Researcher: The target is the tRNA threonylcarbamoyladenosine biosynthesis protein TsaE from Acidithiobacillaceae, possibly one domain of it, and the binder is an 84-residue minibinder.
Target sequence: MIRELPDLAATEAWAQGFTGLKPIPGVMYLQGDLGAGKTALARALIHALGYSAVVRSPTYTLVEEYDTAAGTVLHLDLYRLVEAEELEYIGLRDYLQKDALWLVEWPERALAYLPPADLRIEMALAAAGAHRLEAEALSARGSEWLAALTAASESLAEHA
Starting binder sequence: MSKKSKKNQKRIIELLEELVDLAEHGKKAAKRLKNYVKRILKKNGLSKKGKRLIKIQVKRHKEGKEEIYDEQEEIYEEILELLQ

In silico complex, binder last:
Amino acid sequence: MIRELPDLAATEAWAQGFTGLKPIPGVMYLQGDLGAGKTALARALIHALGYSAVVRSPTYTLVEEYDTAAGTVLHLDLYRLVEAEELEYIGLRDYLQKDALWLVEWPERALAYLPPADLRIEMALAAAGAHRLEAEALSARGSEWLAALTAASESLAEHA
Amino acid sequence: MSKKSKKNQKRIIELLEELVDLAEHGKKAAKRLKNYVKRILKKNGLSKKGKRLIKIQVKRHKEGKEEIYDEQEEIYEEILELLQ
């Protein structure tokens, strides 16, 4: 799936495609350069799953945990990871035992320590300041998510 | 493990507990820092590797704060000195 998202409202509308899904447990990789919209997408997804309070960026904490109406969401940002071995000490093994949705920014910094993704999202800056989103399913669960997101996008009135 | 190393590990944890107590905002992040350091110490002690890993965690936590008061700055400085 490929989409162009002209602004934050478009990102939020796309994330609303998750409101009917039960994506927990599951794993989503958010990839792309700094400023590509990964954190805004992650926040939109957490809110779409029923978390109503402030969503903090995990850039300096590496991980933030949210108890949503749909279940537990773990938001990781590995941009400032210095050594992948650090992930052994943030309690990653304990998180792996939880039924959780993993939203992982910069997963390439420590792929060997992360659970495999169900869905990979590549984000980039596009023409006129829009963001391009490319989604790829990596599992049967990821394929179900992608099908639902495609259908939801087609049923919403979208800015092009 | 030497008596000095055990004393220094205890002092680092005490300083991290004080950092948690001083945090009005970001208390959850300070508790995570403390827990990360405890796990590193349990597996590595204050070995060269343990000190390096703890230093990384402490410096990142400090960099993530929008505002650092004098008392917090002194805590960070003492922890980092114990890791020298």
Where do the two meet?

Modeller: Helices 2 and 3 of the binder cover a largely acidic patch. On the target, Glu85, Glu86, Glu88, Tyr89 and Ile90 lie in helices, Val63 and Glu64 in a strand, and Tyr60, Leu62, Arg80, Val82 and Glu83 in loops. The binder brings many positive charges: its Arg32 pairs with Glu64, Lys43 with Glu88, Lys49 with Glu85, Arg52 with Glu83 and Arg60 with Glu86. Between them, Ile40 and Leu53 rest on Tyr89. These structures, and every verdict on binding that follows, are computed, not measured at the bench.

Researcher: Start in helix 2, where Ile40 meets Tyr89. Tell me whether I40W affects how the binder binds the target.

Modeller: It seems to: binding is predicted to weaken sharply, so the template stays as it is. Ile40 packs against target Tyr89, but with Trp40 the model settles on no reliable placement, leaving no new contacts to read. My inference is that the much larger ring system is too bulky for this spot.

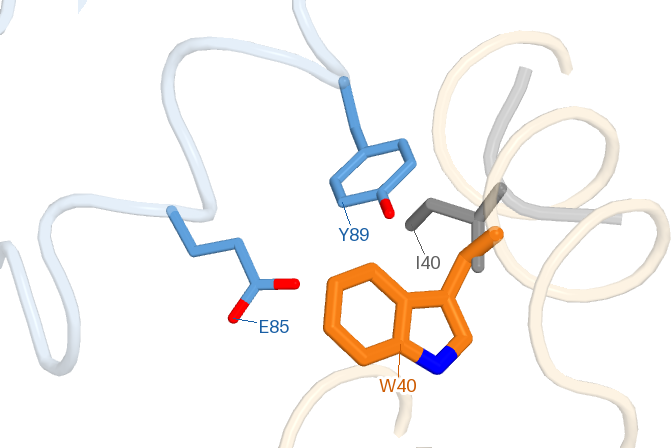
Close-up of I40W, with the old side chain gray, the new one orange, and target residues Glu85 and Tyr89 blue. These views use one predicted model apiece and draw its polar contacts as dashes; the discussion ignores those that don't recur across predictions.

Researcher: How would Y36F in helix 2 and E63G in helix 3, made together, change the interaction with the target?

Modeller: They are predicted to weaken it, and the template is kept. Tyr36 packs on target Ile90; Phe36 still does, and adds Tyr89. Glu63 packs on target Tyr60, whereas Gly63 hardly reaches it. Glycine has no side chain to offer, which may contribute, but the pair can't be split into separate effects.

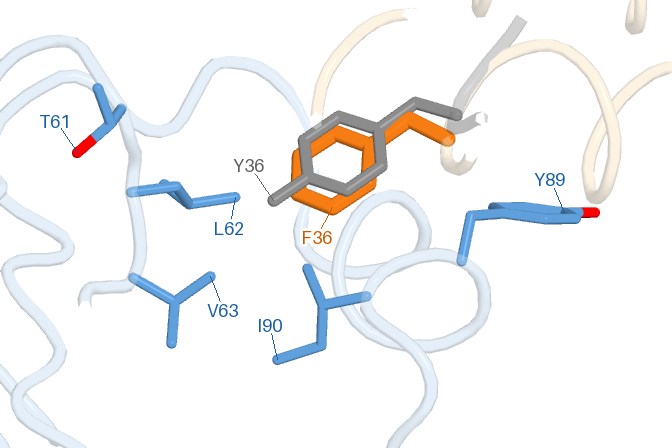
Close-up of Y36F, with target residues Thr61, Leu62, Val63, Tyr89 and Ile90.

Researcher: What's the binding outcome of R39K with I40L, neighbours in helix 2?

Modeller: A large predicted reduction; neither mutation is kept. The Arg39 side chain hydrogen-bonds to the backbone of target Tyr89 and packs on that residue, beside Ile40. With Lys39 and Leu40 the predicted pose is too uncertain to show what replaces those contacts. Both swaps are conservative, in charge and in greasiness, so the contacts don't explain the size of the drop.

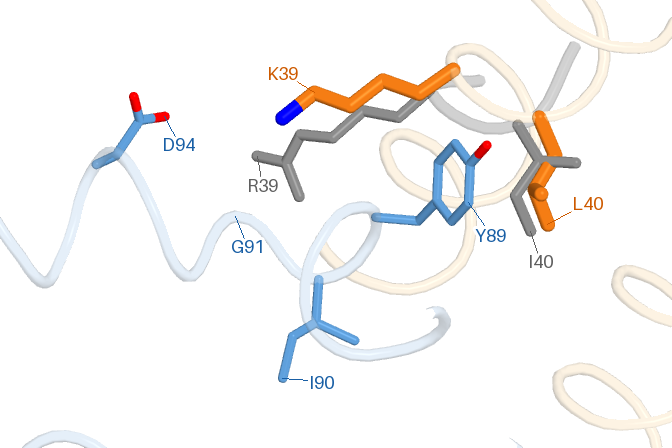
Close-up of R39K and I40L, with target residues Tyr89, Ile90, Gly91 and Asp94.

Researcher: Help me understand the effect of R39F, on its own, on how well the binder recognises the target.

Modeller: Recognition is predicted to suffer badly, and Arg39 remains. Again there is no trustworthy pose for the new side chain. Phenylalanine has neither a positive charge nor any group that can hydrogen-bond to the Tyr89 backbone as arginine does, and that loss is the likely reason.

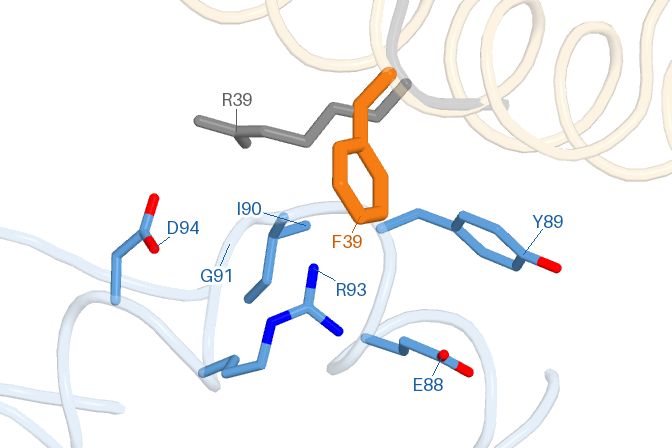
Close-up of R39F, with target residues Glu88, Tyr89, Ile90, Gly91, Arg93 and Asp94.

Researcher: Now helix 3. Tell me whether L53F together with I56R affects how the binder binds the target.

Modeller: It seems to: binding is predicted to improve, so both mutations enter the template. Leu53 packs only on target Tyr89; Phe53 also covers Glu83, Glu85 and Glu86. Ile56 packs on Val82, Glu83 and Glu86; Arg56 keeps Val82 and forms salt bridges with both glutamates. A positive charge plausibly suits that acidic stretch better than isoleucine, though this step doesn't show which mutation matters more. Binder Gln57 loses its hydrogen bond to Glu86.

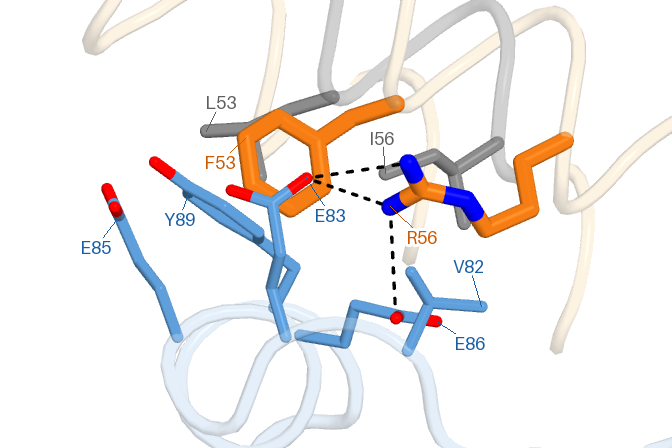
Close-up of L53F and I56R, with target residues Val82, Glu83, Glu85, Glu86 and Tyr89.

Researcher: How would Y36R, combined with R56I, change the interaction with the target?

Modeller: It is predicted to weaken it, so the template keeps Tyr36 and Arg56. Arg36 still packs on target Tyr89 and Ile90, and its side chain gains a hydrogen bond to the Thr61 backbone. Ile56, the starting residue, keeps Val82 but gives up the salt bridges to Glu83 and Glu86. Losing that charge pairing may outweigh the gain at 36, but the two changes aren't isolated.

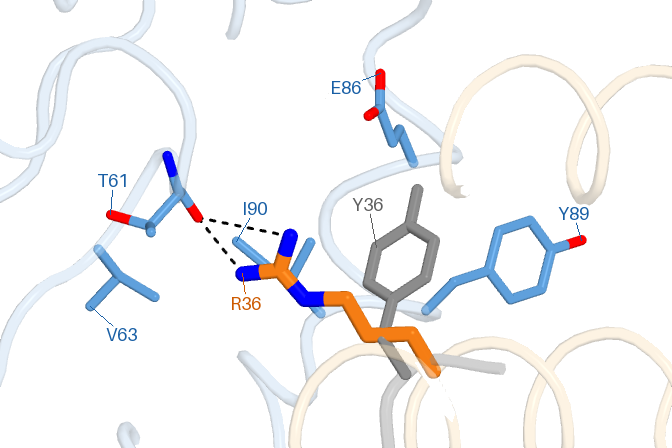
Close-up of Y36R, with target residues Thr61, Val63, Glu86, Tyr89 and Ile90.

Researcher: What's the binding outcome of G64A, further along helix 3?

Modeller: A predicted reduction, so Gly64 stays. Gly64 only grazes target Tyr60, and Ala64 merely grazes Tyr60 and Thr61. The shifts are elsewhere: binder Lys43 loses its salt bridge with Glu85 and Tyr36 its packing on Tyr89, while binder Leu22 and His25 now touch target Arg56. The contacts at position 64 itself don't account for the result.

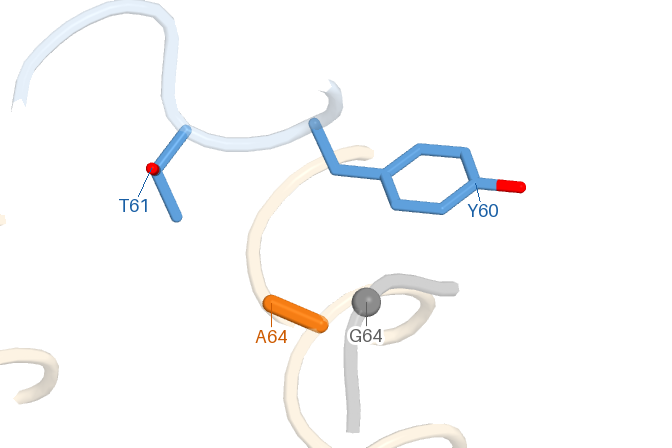
Close-up of G64A, with target residues Tyr60 and Thr61.

Researcher: And the effect of K43W plus F53R on how well the binder recognises the target?

Modeller: Recognition is predicted to suffer badly, and the template is unchanged. Lys43 in helix 2 forms salt bridges with target Glu85 and Glu88 and packs on Tyr89; Phe53 packs on Tyr89 and three glutamates. Neither replacement gets a dependable placement. Tryptophan can't supply lysine's charge, which probably hurts, but the share due to F53R is unknown.

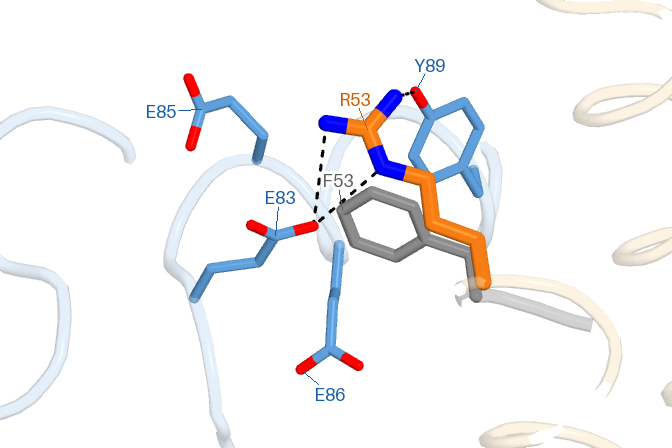
Close-up of F53R, with target residues Glu83, Glu85, Glu86 and Tyr89.

Researcher: Tell me whether Y36L with F53Y affects how the binder binds the target.

Modeller: It seems to: binding is predicted to weaken greatly, and neither mutation is taken up. Leu36 still packs on target Tyr89 and Ile90. Tyr53 gains a hydrogen bond to Glu83 but no longer packs on Glu86. Leucine lacks tyrosine's aromatic ring, a possible cost at 36, yet the contacts alone don't explain so large a drop.

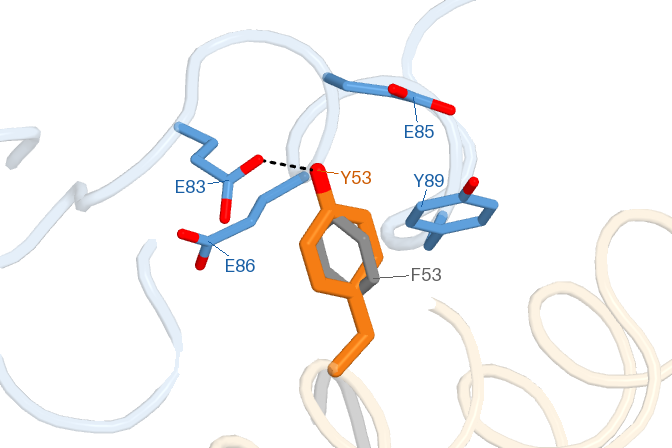
Close-up of F53Y, with target residues Glu83, Glu85, Glu86 and Tyr89.

Researcher: How would R39W and E63D together change the interaction with the target?

Modeller: They are predicted to weaken it severely, so the template holds. In the template, Arg39 also packs on Gly91 and forms a salt bridge with target Asp94. Trp39 hydrogen-bonds to the Glu88 backbone and still packs on Tyr89, but it is uncharged and loses Asp94. That is the likeliest problem, since Asp63 packs on Tyr60 just as Glu63 does, though the mutations weren't separated.

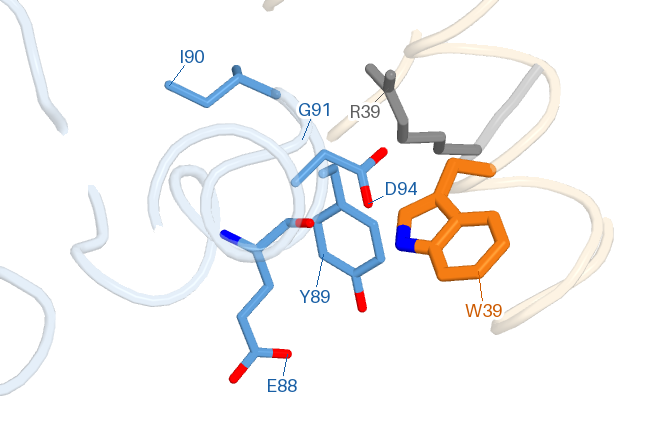
Close-up of R39W, with target residues Glu88, Tyr89, Ile90, Gly91 and Asp94.

Researcher: What's the binding outcome of I40V?

Modeller: A predicted improvement, so Val40 joins Phe53 and Arg56 in the template. Valine packs on target Tyr89 just as isoleucine does, and no other contact changes. It is slightly smaller, which may let it sit more comfortably there, but the contact pattern can't confirm that.

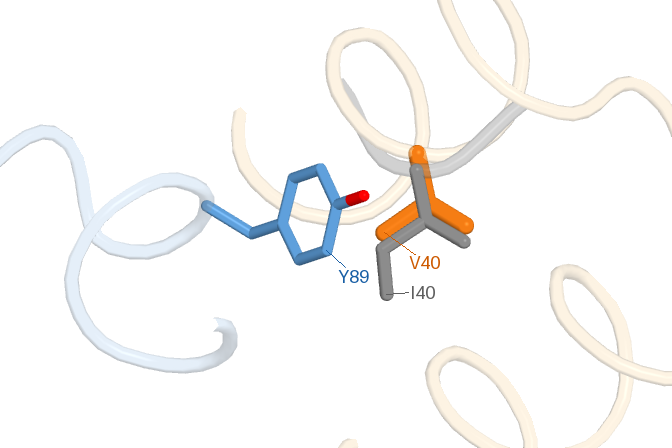
Close-up of I40V, with target residue Tyr89.

Researcher: Help me understand what F53L and G64A, made together, do to recognition of the target.

Modeller: Recognition is predicted to suffer badly, and the template keeps Phe53 and Gly64. Leu53 falls back to packing on target Tyr89 alone, giving up Glu83, Glu85 and Glu86. Ala64 still only skims Tyr60 and Thr61. Lys28 in helix 2 also loses a salt bridge with Asp67. The smaller, non-aromatic side chain at 53 covers less surface, a probable part of the loss.

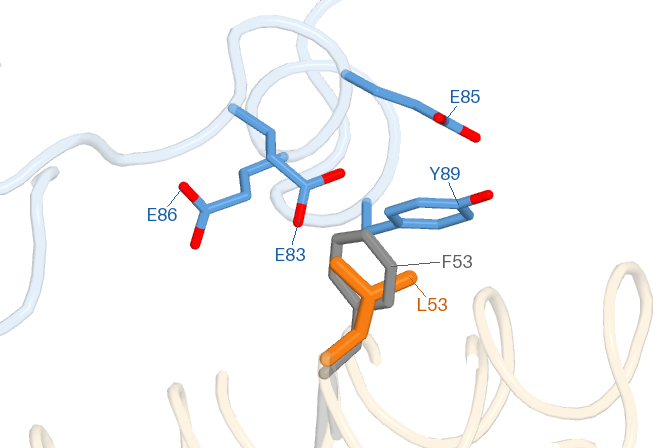
Close-up of F53L, with target residues Glu83, Glu85, Glu86 and Tyr89.

Researcher: Tell me whether R52Y in helix 3 affects how the binder binds the target.

Modeller: It seems to: binding is predicted to weaken sharply, so Arg52 stays. Arg52 forms a salt bridge with target Glu83; Tyr52 makes only glancing contact with Val82 and Glu83. Binder Arg56 also loses its salt bridges to Glu83 and Glu86. Tyrosine carries no positive charge to answer these glutamates, which likely explains much of the damage.

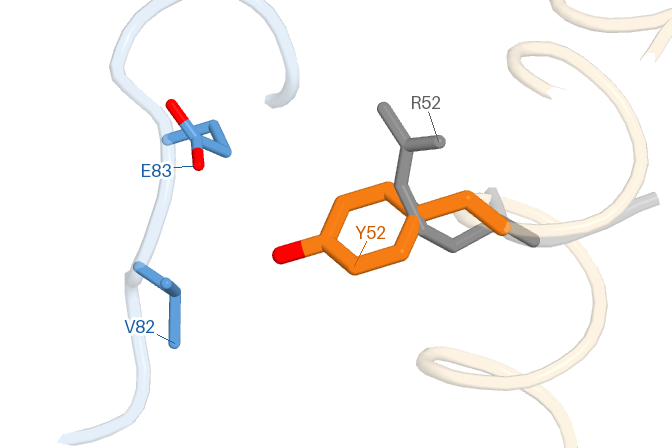
Close-up of R52Y, with target residues Val82 and Glu83.

Researcher: How would K49R, at the start of the same helix, change the interaction with the target?

Modeller: It is predicted to weaken it, and Lys49 is retained. Both residues are positively charged, and both form a salt bridge with target Glu85, so nothing at this position explains the loss. Elsewhere, binder Lys28 loses its salt bridge with Asp67, and Gln57 its hydrogen bond to the Thr61 backbone, which may matter.

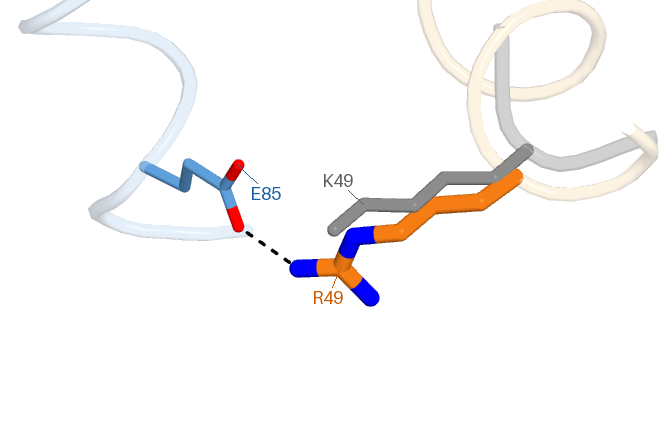
Close-up of K49R, with target residue Glu85.

Researcher: What's the binding outcome of R52L combined with F53K?

Modeller: A large predicted reduction; the template is untouched. Leu52 has no lasting contact with the target, so the salt bridge to Glu83 disappears. Lys53 does form salt bridges with Glu83 and Glu85 and packs on Tyr89, but loses Glu86. Moving the charge from 52 to 53 seems a poor exchange for an aromatic ring, although the pair hides each mutation's share.

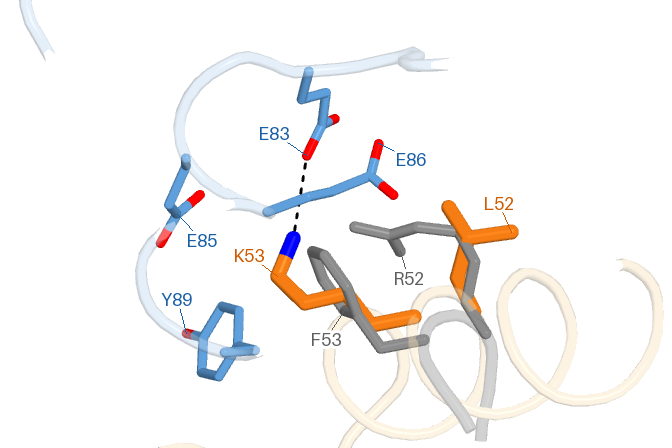
Close-up of F53K and R52L, with target residues Glu83, Glu85, Glu86 and Tyr89.

Researcher: And the effect of Y36L with G64L on how well the binder recognises the target?

Modeller: Recognition is predicted to suffer badly, so neither is adopted. Leu36 holds on to target Tyr89 and Ile90, while Leu64 just brushes Tyr60 and Thr61. Binder Arg60 no longer packs on Tyr60. Added bulk at 64 may disturb its surroundings, but Y36L could be equally to blame.

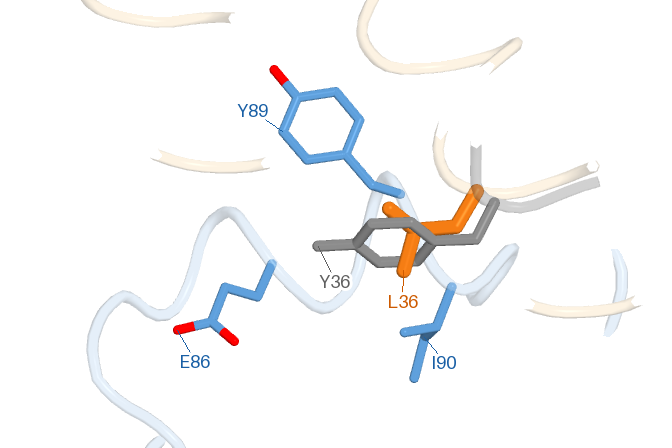
Close-up of Y36L, with target residues Glu86, Tyr89 and Ile90.

Researcher: Tell me whether F53M, by itself, affects how the binder binds the target.

Modeller: It seems to: binding is predicted to weaken greatly, and Phe53 stays. Met53 packs on target Glu83 and Tyr89 but loses Glu85 and Glu86, and binder Lys43 stops packing on Tyr89. Methionine is greasy but not aromatic, so greasiness alone appears insufficient here.

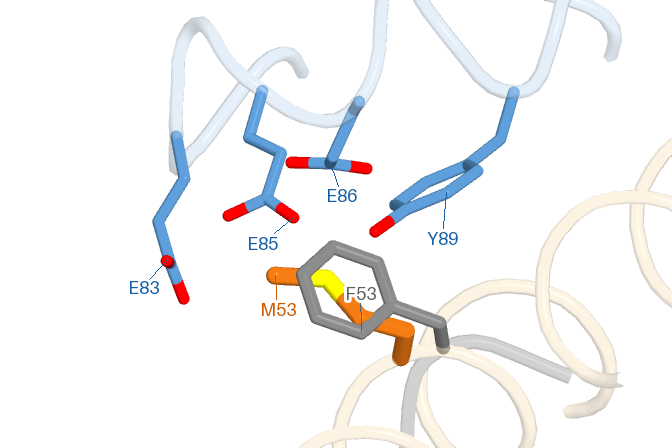
Close-up of F53M, with target residues Glu83, Glu85, Glu86 and Tyr89.

Researcher: How would G64A change the interaction with the target, now that Val40 is in the template?

Modeller: It is predicted to weaken it, as it did before Val40 was present. Ala64 now packs properly on target Tyr60, yet binder Lys28 loses its salt bridge with Asp67. The extra local contact brings no predicted benefit, and the contacts don't make clear why.

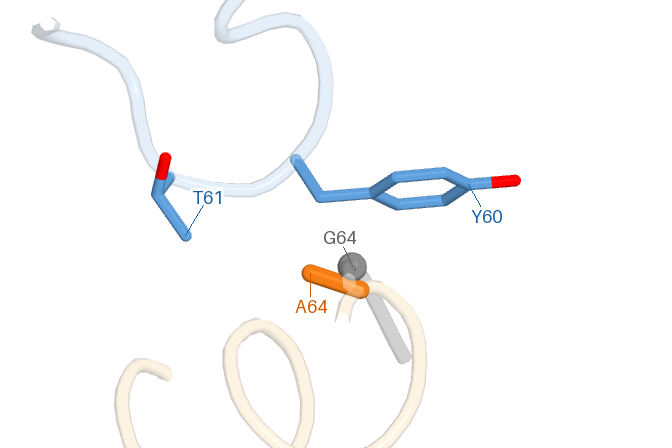
Close-up of G64A, with target residues Tyr60 and Thr61.

Researcher: Which design stands as the overall best?

Modeller: The one carrying I40V, L53F and I56R, predicted to bind far better than the starting design.
Final binder sequence: MSKKSKKNQKRIIELLEELVDLAEHGKKAAKRLKNYVKRVLKKNGLSKKGKRFIKRQVKRHKEGKEEIYDEQEEIYEEILELLQ

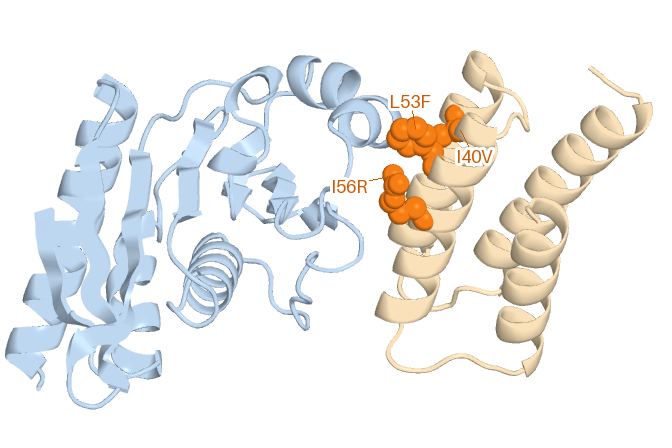
The whole final complex, target pale blue and binder pale orange, with the side chains that differ from the start as orange spheres.

Researcher: So what does this target want from a binder?

Modeller: The predictions favor positive charge facing its glutamates, around a compact greasy centre on Tyr89. At 39, keep arginine: phenylalanine fails alone, and lysine and tryptophan fail in pairs. At 52, arginine's link to Glu83 looks important, since tyrosine alone costs a lot. Arg56 suits Glu83 and Glu86, though it was only ever tested alongside other changes. Lys49 is preferred even over arginine, for no visible reason, and Lys43 has only paired evidence behind it.

At 53, phenylalanine is favored. Methionine alone is much worse, and leucine with G64A loses more than G64A alone; tyrosine, lysine and arginine appear only in losing pairs. At 40, choose a small branched side chain: valine over isoleucine, and not tryptophan. Tyr36 is best left alone, with the caution that each replacement came with a partner. The same caution covers Glu63, which rests on Tyr60.

Avoid filling position 64: alanine weakens predicted binding in both templates. And don't judge by contacts alone, because several losing mutations keep theirs or gain new ones.